# Mutating a nanobody against a bacterial uracil-DNA glycosylase-like protein

The target is a bacterial protein containing a uracil-DNA glycosylase-like domain, and the sequence shown may be only one domain of it.

Target sequence: MDKQFVSNNTIVTKMLKDPAIMAVAGNVGLVPSEGRIGAKVMFVGESPTKLNTELGRPFMGMGGSILNSILADSGLKRDDVYITNVVRWLVSEDPKDFKTAAEVCRKYLLEEIKMVRPRIIIALGKKPFEALTQKPINLRQDHGKVVTVEGYPVLATYHPNGLRYVRGGRRVVVGDILNSYQPS

The site combines a helical stretch, including the target's L16, K17, P19 and M22, with a loop that runs from G26 to P32.

Starting nanobody (VHH): QVQLQESGGGLVQPGGSLTLSCAASGYTDDTFIVGWFRQAPGKENEGVAAIEWSDGSTTYADSVKGRFTISRDNAKDTVYLRMNSLKPEDTAIYYCASILVNRRTFTLRKYWGQGTQVTVSS

This is the structural model for those sequences.
């Protein structure tokens, strides 16, 4: 198995010592972020899938394949971006469980942002945007909107897994990224 | 097989102090973290304090920093939570847990005690 990616284990290592995380996480595996400190674009999803947990990598499988297509169409290489999630473990389908987990994870997401210092953060979906900004959003109306969190611009767009129900599909996400960030 | 038993709970007035104890049996060298957790009626479980077995390092929830102290006595396989300046919002069932952490795979496995009640009221 050739390893062709850079894992950042710093945040999950700190989480494993935090009683607030221990209280909310069940018997779980935490999935580290992928990418280097200094990446200009940071993608934030909601939480890992079972496959992500098994592989120890975010955005693998179908969602990962769609994200990779979005990256390519946006002129970005996966090796040049930072990829993370609000919550680092598989959560149940109960919406309350994501909300509870996101609340204890938010300080770590903010710490990660400050460590990476991206020029822009791409919130992939309503849940990551609302968890990070603490502001509600309607993506149908407001995709492409940018909100500043602690000095960092956060772009709202759709999660890859929901794009089959979005008119324009992944082209909407590509458009949102290119309107807010020009690779140069 | 790890077994955990909490003790030391009770009724106390605001501003008072209690010390909780967590006695372990069946302990193995695999136990890496011991933590205190609490659950108030109608609220989610909250992590309060944790101590790492190997180096004694401690972590606290912001709501208890400066008031609560976690410590261990390796000779007795016992972990303590000293609670000072208690407030009504500290009222909860307090649980001790042993948390096995695999840092290579980033996995958690928790083993819980039965809980001890702490009530802070006039």
């Amino acid at each position: 198995m050739d390893k062709q990616f850079v894992s950042n284990n710093t945040i999950v290592t700190k989480m494993l010592k935090d009683p607030a995380i221990m209280a909310v996480a069940g018997n779980v595996g935490l999935v580290p972020s992928e990418g280097r400190i200094g990446a200009k674009v940071m993608f934030v999803g909601e939480s890992p899938t079972k496959l992500n947990t098994e592989l120890g990598r975010p955005f693998m499988g179908m969602g990962g394949s769609i994200l990779n297509s979005i990256l390519a169409d946006s002129g970005l290489k996966r090796d040049d971006v930072y990829i993370t999630n609000v919550v680092r473990w598989l959560v149940s389908e109960d919406p309350k469980d994501f909300k509870t987990a996101a609340e204890v994870c938010r300080k770590y997401l903010l710490e990660e942002i400050k460590m990476v210092r991206p020029r822009i953060i791409i919130a992939l979906g309503k849940k990551p945007f609302e968890a990070l900004t603490q502001k509600p959003i309607n993506l149908r109306q407001d995709h492409g909107k940018v909100v500043t969190v602690e000095g960092y611009p956060v772009l709202a767009t759709y999660h890859p897994n929901g794009l089959r129900y979005v008119r324009g599909g992944r082209r909407v996400v590509v458009g949102d990224i290119l309107n807010s960030y020009q690779p140069s | 097989q790890v077994q955990l038993q909490e003790s030391g709970g009770g009724l106390v007035q605001p501003g008072g102090s209690l010390t909780l104890s967590c006695a372990a049996s069946g302990y193995t060298d695999d136990t890496f973290i011991v933590g205190w957790f609490r659950q108030a009626p109608g609220k989610e479980n909250e992590g309060v304090a944790a101590i790492e077995w190997s180096d004694g390092s401690t972590t606290y929830a912001d709501s208890v920093k400066g008031r609560f102290t976690i410590s261990r006595d390796n000779a007795k396989d016992t972990v303590y939570l000293r609670m000072n300046s208690l407030k009504p919002e500290d009222t909860a069932i307090y649980y001790c847990a042993s948390i096995l952490v695999n840092r290579r795979t980033f996995t958690l496995r928790k083993y819980w005690g039965q809980g001890t009640q702490v009530t802070v009221s006039s």

Numbering runs sequentially along each chain rather than following an antibody scheme. All structures and binding effects here are computed and would need confirming by experiment. Each variant is made from, and compared with, the best design so far.

## L108R

What happens when the binder's L108, in CDR3, becomes arginine?

Result: The variant is predicted to bind more weakly and is set aside. L108 rests against the target's L16 and forms a backbone hydrogen bond with target V28. The arginine variant cannot be placed reliably, but a charged group plausibly suits this nonpolar spot poorly.

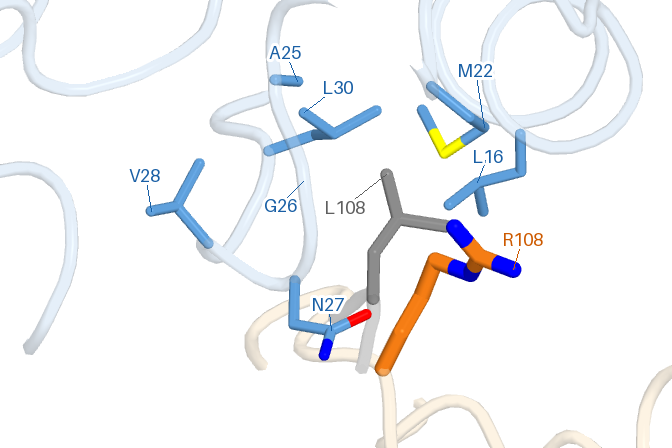
L108R near target L16, M22 and V28, with the old side chain gray, the new one orange and target residues blue. Here and below, any dashes link polar atoms that lie close in one sampled model; the discussion ignores those that don't recur across predictions.

## F106Y

What does adding a hydroxyl to the binder's F106, in CDR3, do?

Result: The mutation is predicted to be tolerated, with about the same affinity, so F106 stays. Both rings nestle among the target's N9, V12, L16, L30 and P32, and both residues keep a backbone hydrogen bond with L30. Tyrosine adds a hydrogen bond to N9, which may merely repay the cost of stripping water from the hydroxyl.

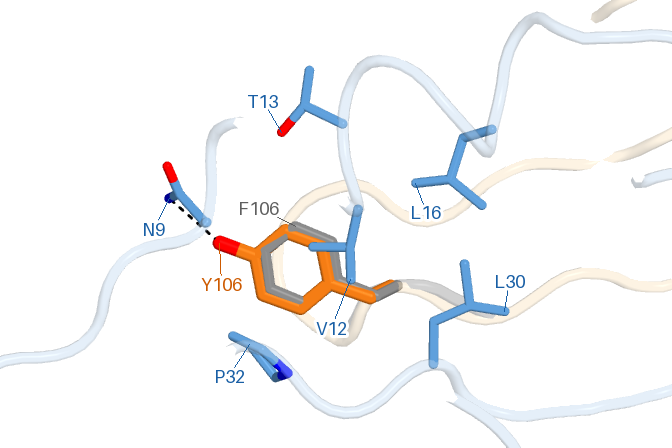
F106Y with target N9, V12, L16, L30 and P32.

## I33L

How does leucine compare with the binder's I33, in CDR1?

Result: Predicted affinity increases, and I33L is carried forward. Isoleucine touches the target's K17 and M22, whereas leucine touches only K17. The binder's F32 now meets target L16 and K17, and its E52 leans on K17, while binder T107 and L108 lose touch with target G29 and L16, respectively. Moving the side chain's branch may let neighbors settle better around K17.

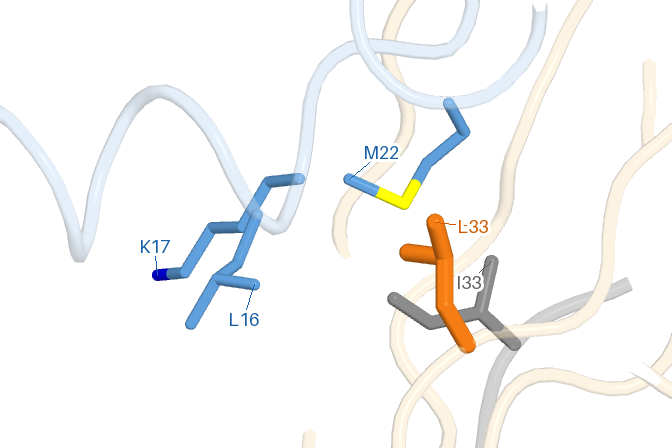
I33L with target L16, K17 and M22.

## R109Y

What follows from replacing the binder's R109, in CDR3, with tyrosine?

Result: The variant is predicted to bind much more weakly, and R109 stays. The arginine only grazes the target's N27, and the tyrosine variant has no dependable modelled position. So slight a contact does not explain the loss.

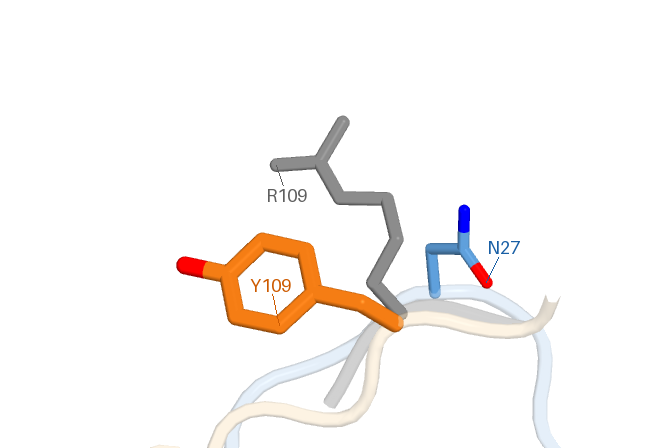
R109Y beside target N27.

## F106S

How does serine fare in place of the binder's F106?

Result: Predicted affinity decreases sharply, so the mutation is dropped. How this variant would sit is uncertain. Serine is too small to span the target surface from V12 and L16 to L30 and P32. Since tyrosine is tolerated, the ring's broad coverage is probably what matters.

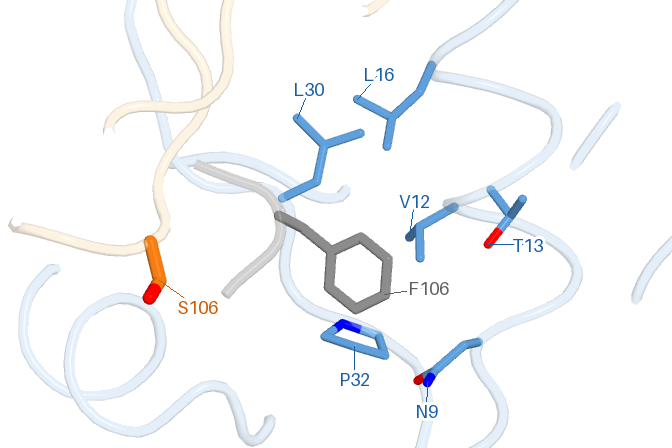
F106S, laid onto the earlier design's pose, with target V12, L16, L30 and P32.

## L108R with L33 in place

What does arginine at binder position 108 do alongside I33L?

Result: It is predicted to be severely damaging, and L108 stays. In this background the leucine lies against the target's M22 and still bonds to the V28 backbone. The variant yields no trustworthy arrangement, though a charge may be as unwelcome beside methionine as beside leucine.

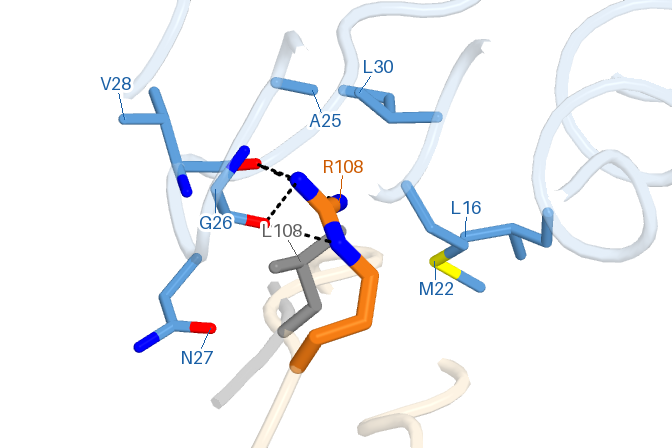
L108R with target L16, M22 and V28.

## A50F

What happens when the binder's A50, in CDR2, grows into phenylalanine?

Result: The variant is predicted to bind more weakly and is not kept. Alanine's methyl group touches the target's P19, but the ring makes no consistent target contact. Binder F37 also loses P19, and binder E52 stops leaning on target K17, although binder R109 gains contact with target N27. The ring may be too bulky, shifting the binder.

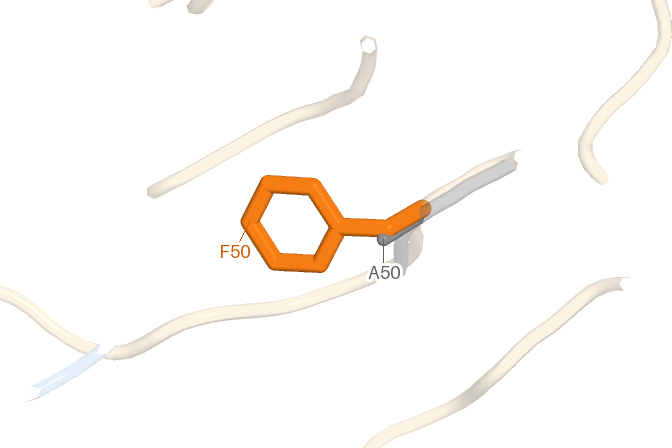
A50F, with the old binder laid onto the new pose and no target residue close enough to be drawn.

## K110H

How does histidine compare with the binder's K110, in CDR3?

Result: Predicted affinity decreases greatly, so K110 stays. Lysine hydrogen-bonds to the target backbone at M22 and A25, lies along G26, and bonds to N27 through its own backbone. Histidine trades the A25 bond for bonds to the G26 backbone and to N27. Binder L108 regains target L16, while binder E52 no longer rests on target K17. These contacts do not readily explain so large a loss, though a rigid ring may fit awkwardly.

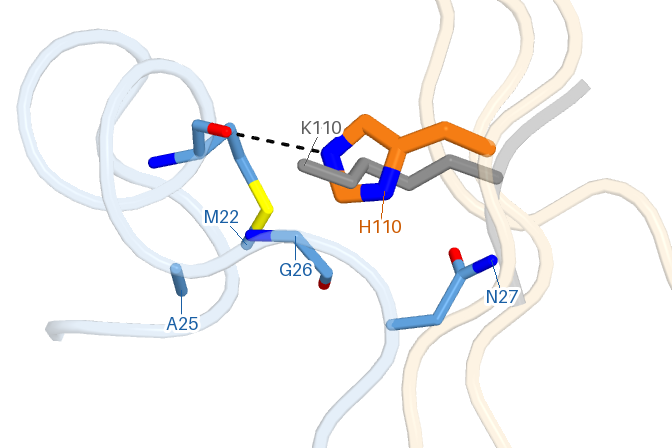
K110H with target M22, A25, G26 and N27.

## I99L

What does changing the binder's I99, in CDR3, to leucine do?

Result: The mutation is predicted to be highly damaging and is discarded. I99 presses against the target's M22, and the leucine variant cannot be positioned with confidence. The two residues are equal in size and similarly nonpolar, so branching near the backbone may matter for packing or loop shape.

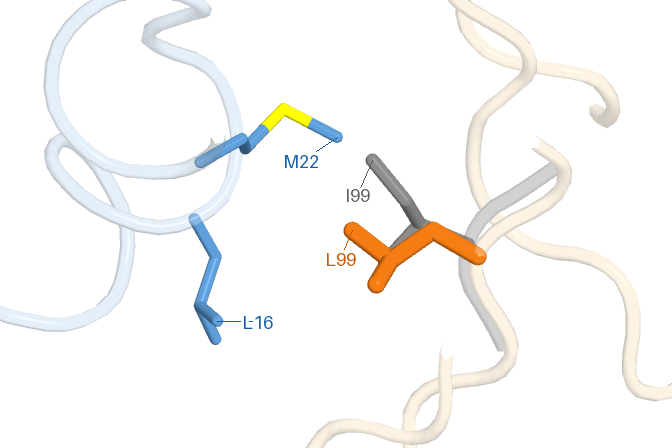
I99L with target L16 and M22.

## K110R

How does arginine fare in place of the binder's K110?

Result: The variant is predicted to bind far more weakly, and K110 stays. Its placement is uncertain, so new contacts cannot be assigned. Arginine preserves the charge, but its broad, flat tip may not fit where lysine reaches the target backbone at M22 and A25.

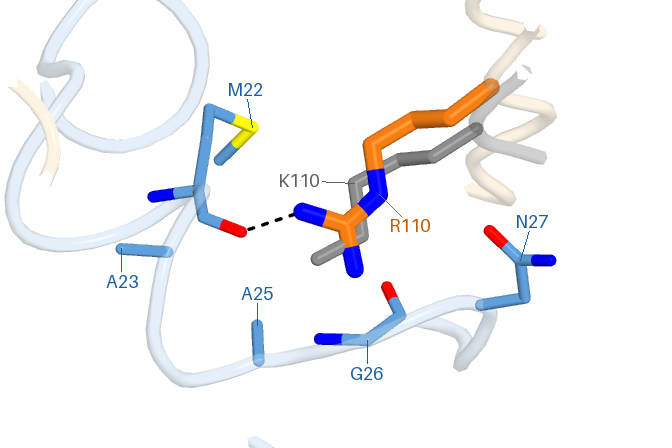
K110R with target M22, A25, G26 and N27.

## K110M

What happens when the binder's K110 becomes methionine?

Result: The variant is predicted to bind more tightly, and K110M joins I33L. Methionine gives up lysine's side-chain hydrogen bonds, lies against the target's M22 and G26, and keeps its backbone bond to N27. A slender, flexible chain may fit where histidine and arginine do not, without the cost of burying a charge.

Elsewhere, binder T107 and L108 touch target G29 and L16 again, while the packing that binder F32 and E52 gained with I33L disappears. The binder's R103 now sits close to the target's K17, which is also positive.

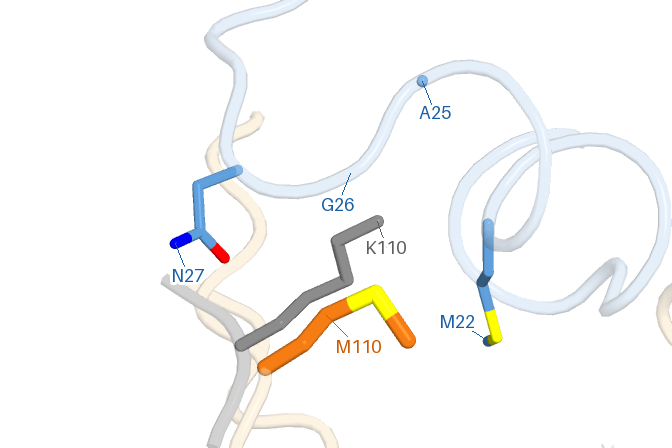
K110M with target M22, A25, G26 and N27.

## L108R with L33 and M110 in place

What does arginine at binder position 108 do alongside I33L and K110M?

Result: Predicted affinity decreases, and L108 stays. Arginine lies against the target's L16 and M22 and hydrogen-bonds to the G26 backbone, but the backbone bond with V28 is gone. The new contacts apparently cannot offset that loss and the presence of a charge among nonpolar groups.

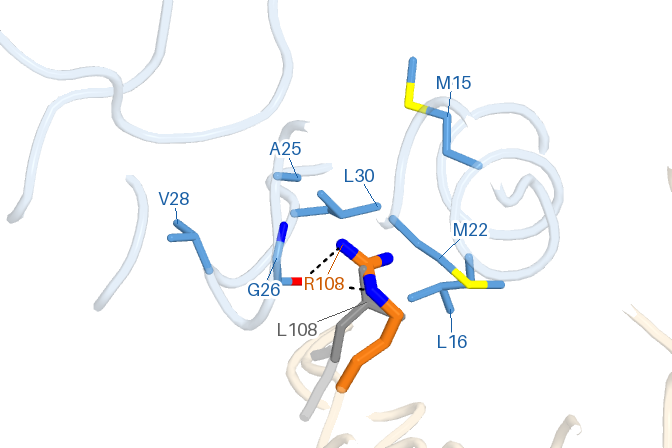
L108R with target L16, M22, G26 and V28.

## R103L

How does leucine compare with the binder's R103, in CDR3?

Result: The mutation is predicted to be strongly advantageous and is carried forward. Arginine puts a positive charge near the target's K17, whereas neutral leucine just brushes target T13 and L16. Binder L108 also gains contact with target M22. Because the new side chain touches so little, relief of charge repulsion is the likelier explanation.

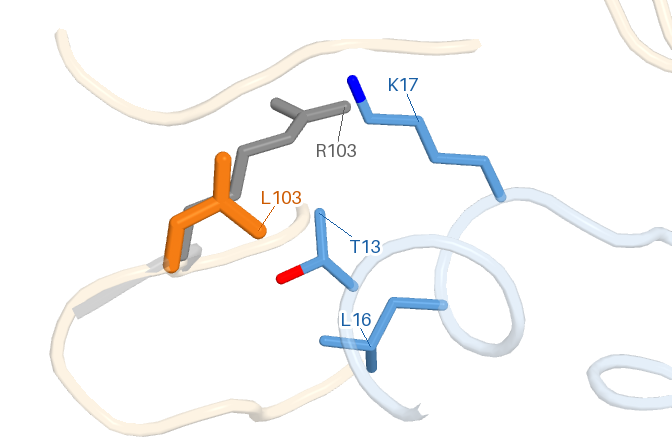
R103L with target T13, L16 and K17.

## I99L with L33, L103 and M110 in place

How does leucine at binder position 99 fare in this background?

Result: The variant is predicted to bind much more weakly, so I99 stays. As before, isoleucine contacts the target's M22 and the leucine variant has no reliable placement. The repeat suggests a shape requirement that the other mutations do not relax.

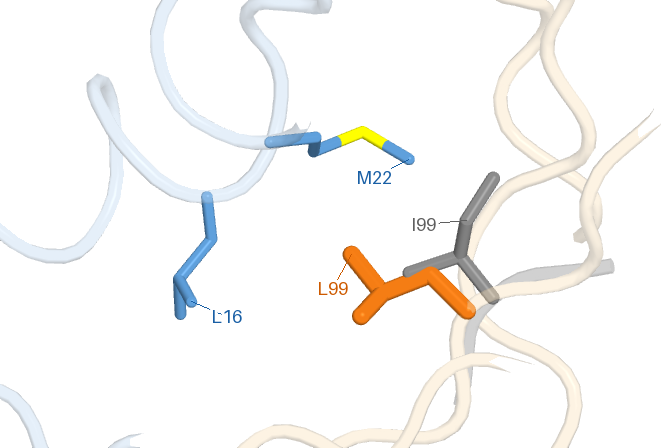
I99L with target L16 and M22.

## V101L

What follows from lengthening the binder's V101, in CDR3, to leucine?

Result: Predicted affinity decreases, and V101 stays. Valine touches the target's L16, and leucine reaches K17 as well, but binder L108 loses target M22. The larger side chain may nudge the loop out of its better fit.

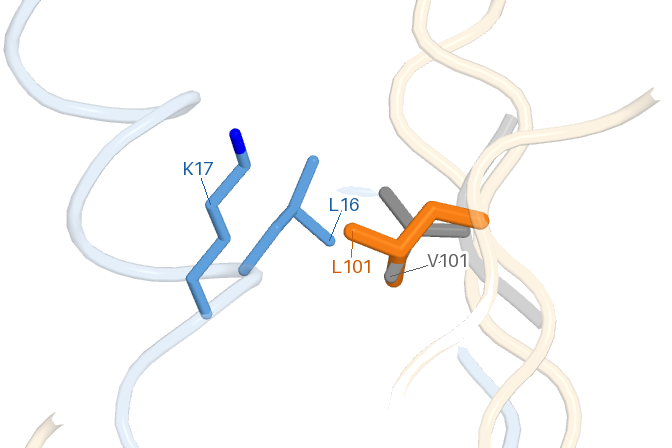
V101L with target L16 and K17.

## L108A

What happens when the binder's L108 is shortened to alanine?

Result: The mutation is predicted to be very damaging and is not kept. Alanine preserves the backbone bond with the target's V28 but reaches neither L16 nor M22. Together with the arginine variants, this suggests that the position needs bulk that is also nonpolar.

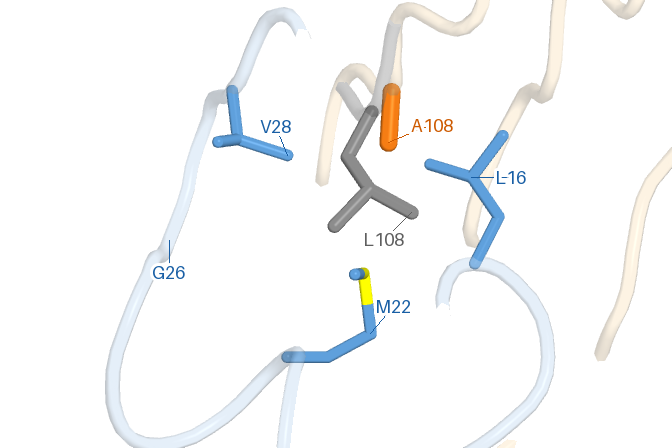
L108A with target L16, M22, G26 and V28.

## The resulting design

The best design overall carries I33L, R103L and K110M. It is predicted to bind much more tightly than the starting nanobody, and its interface is modelled with confidence.

Final sequence: QVQLQESGGGLVQPGGSLTLSCAASGYTDDTFLVGWFRQAPGKENEGVAAIEWSDGSTTYADSVKGRFTISRDNAKDTVYLRMNSLKPEDTAIYYCASILVNLRTFTLRMYWGQGTQVTVSS

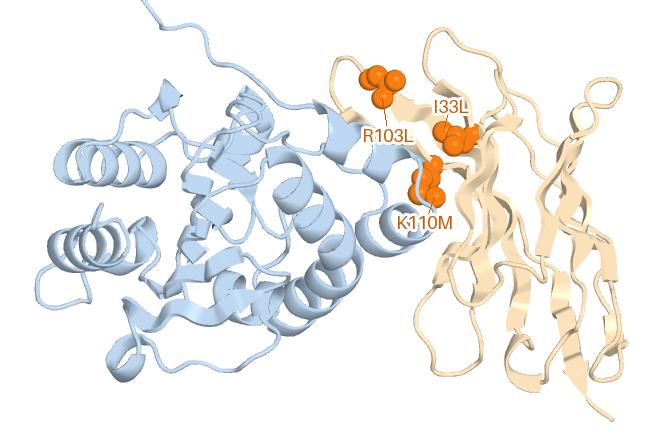
The final complex, with the target pale blue, the binder pale orange, and the side chains of I33L, R103L and K110M as orange spheres.

## What this target wants from a binder

The predictions favor a CDR3 that covers the target's L16 and M22 with well-fitted nonpolar side chains, while binder positions 106, 108 and 110 make backbone hydrogen bonds to target L30, V28 and N27. On the binder, they favor an aromatic ring at 106, leucine at 108, slender methionine at 110, isoleucine at 99 and compact valine at 101.

Around the target's K17, the predictions favor binder L33 and neutral leucine at 103, with binder E52 supplying a salt bridge. The target's P19 is covered by the binder's small A50, along with its F37 and T59.

On the same computed evidence, avoid positive charge at binder positions 103 and 108, small side chains at 106 and 108, bulky tips or rings at 110, leucine at 99, and extra bulk at 50 and 101. Keep R109 rather than tyrosine, although its contacts do not show why.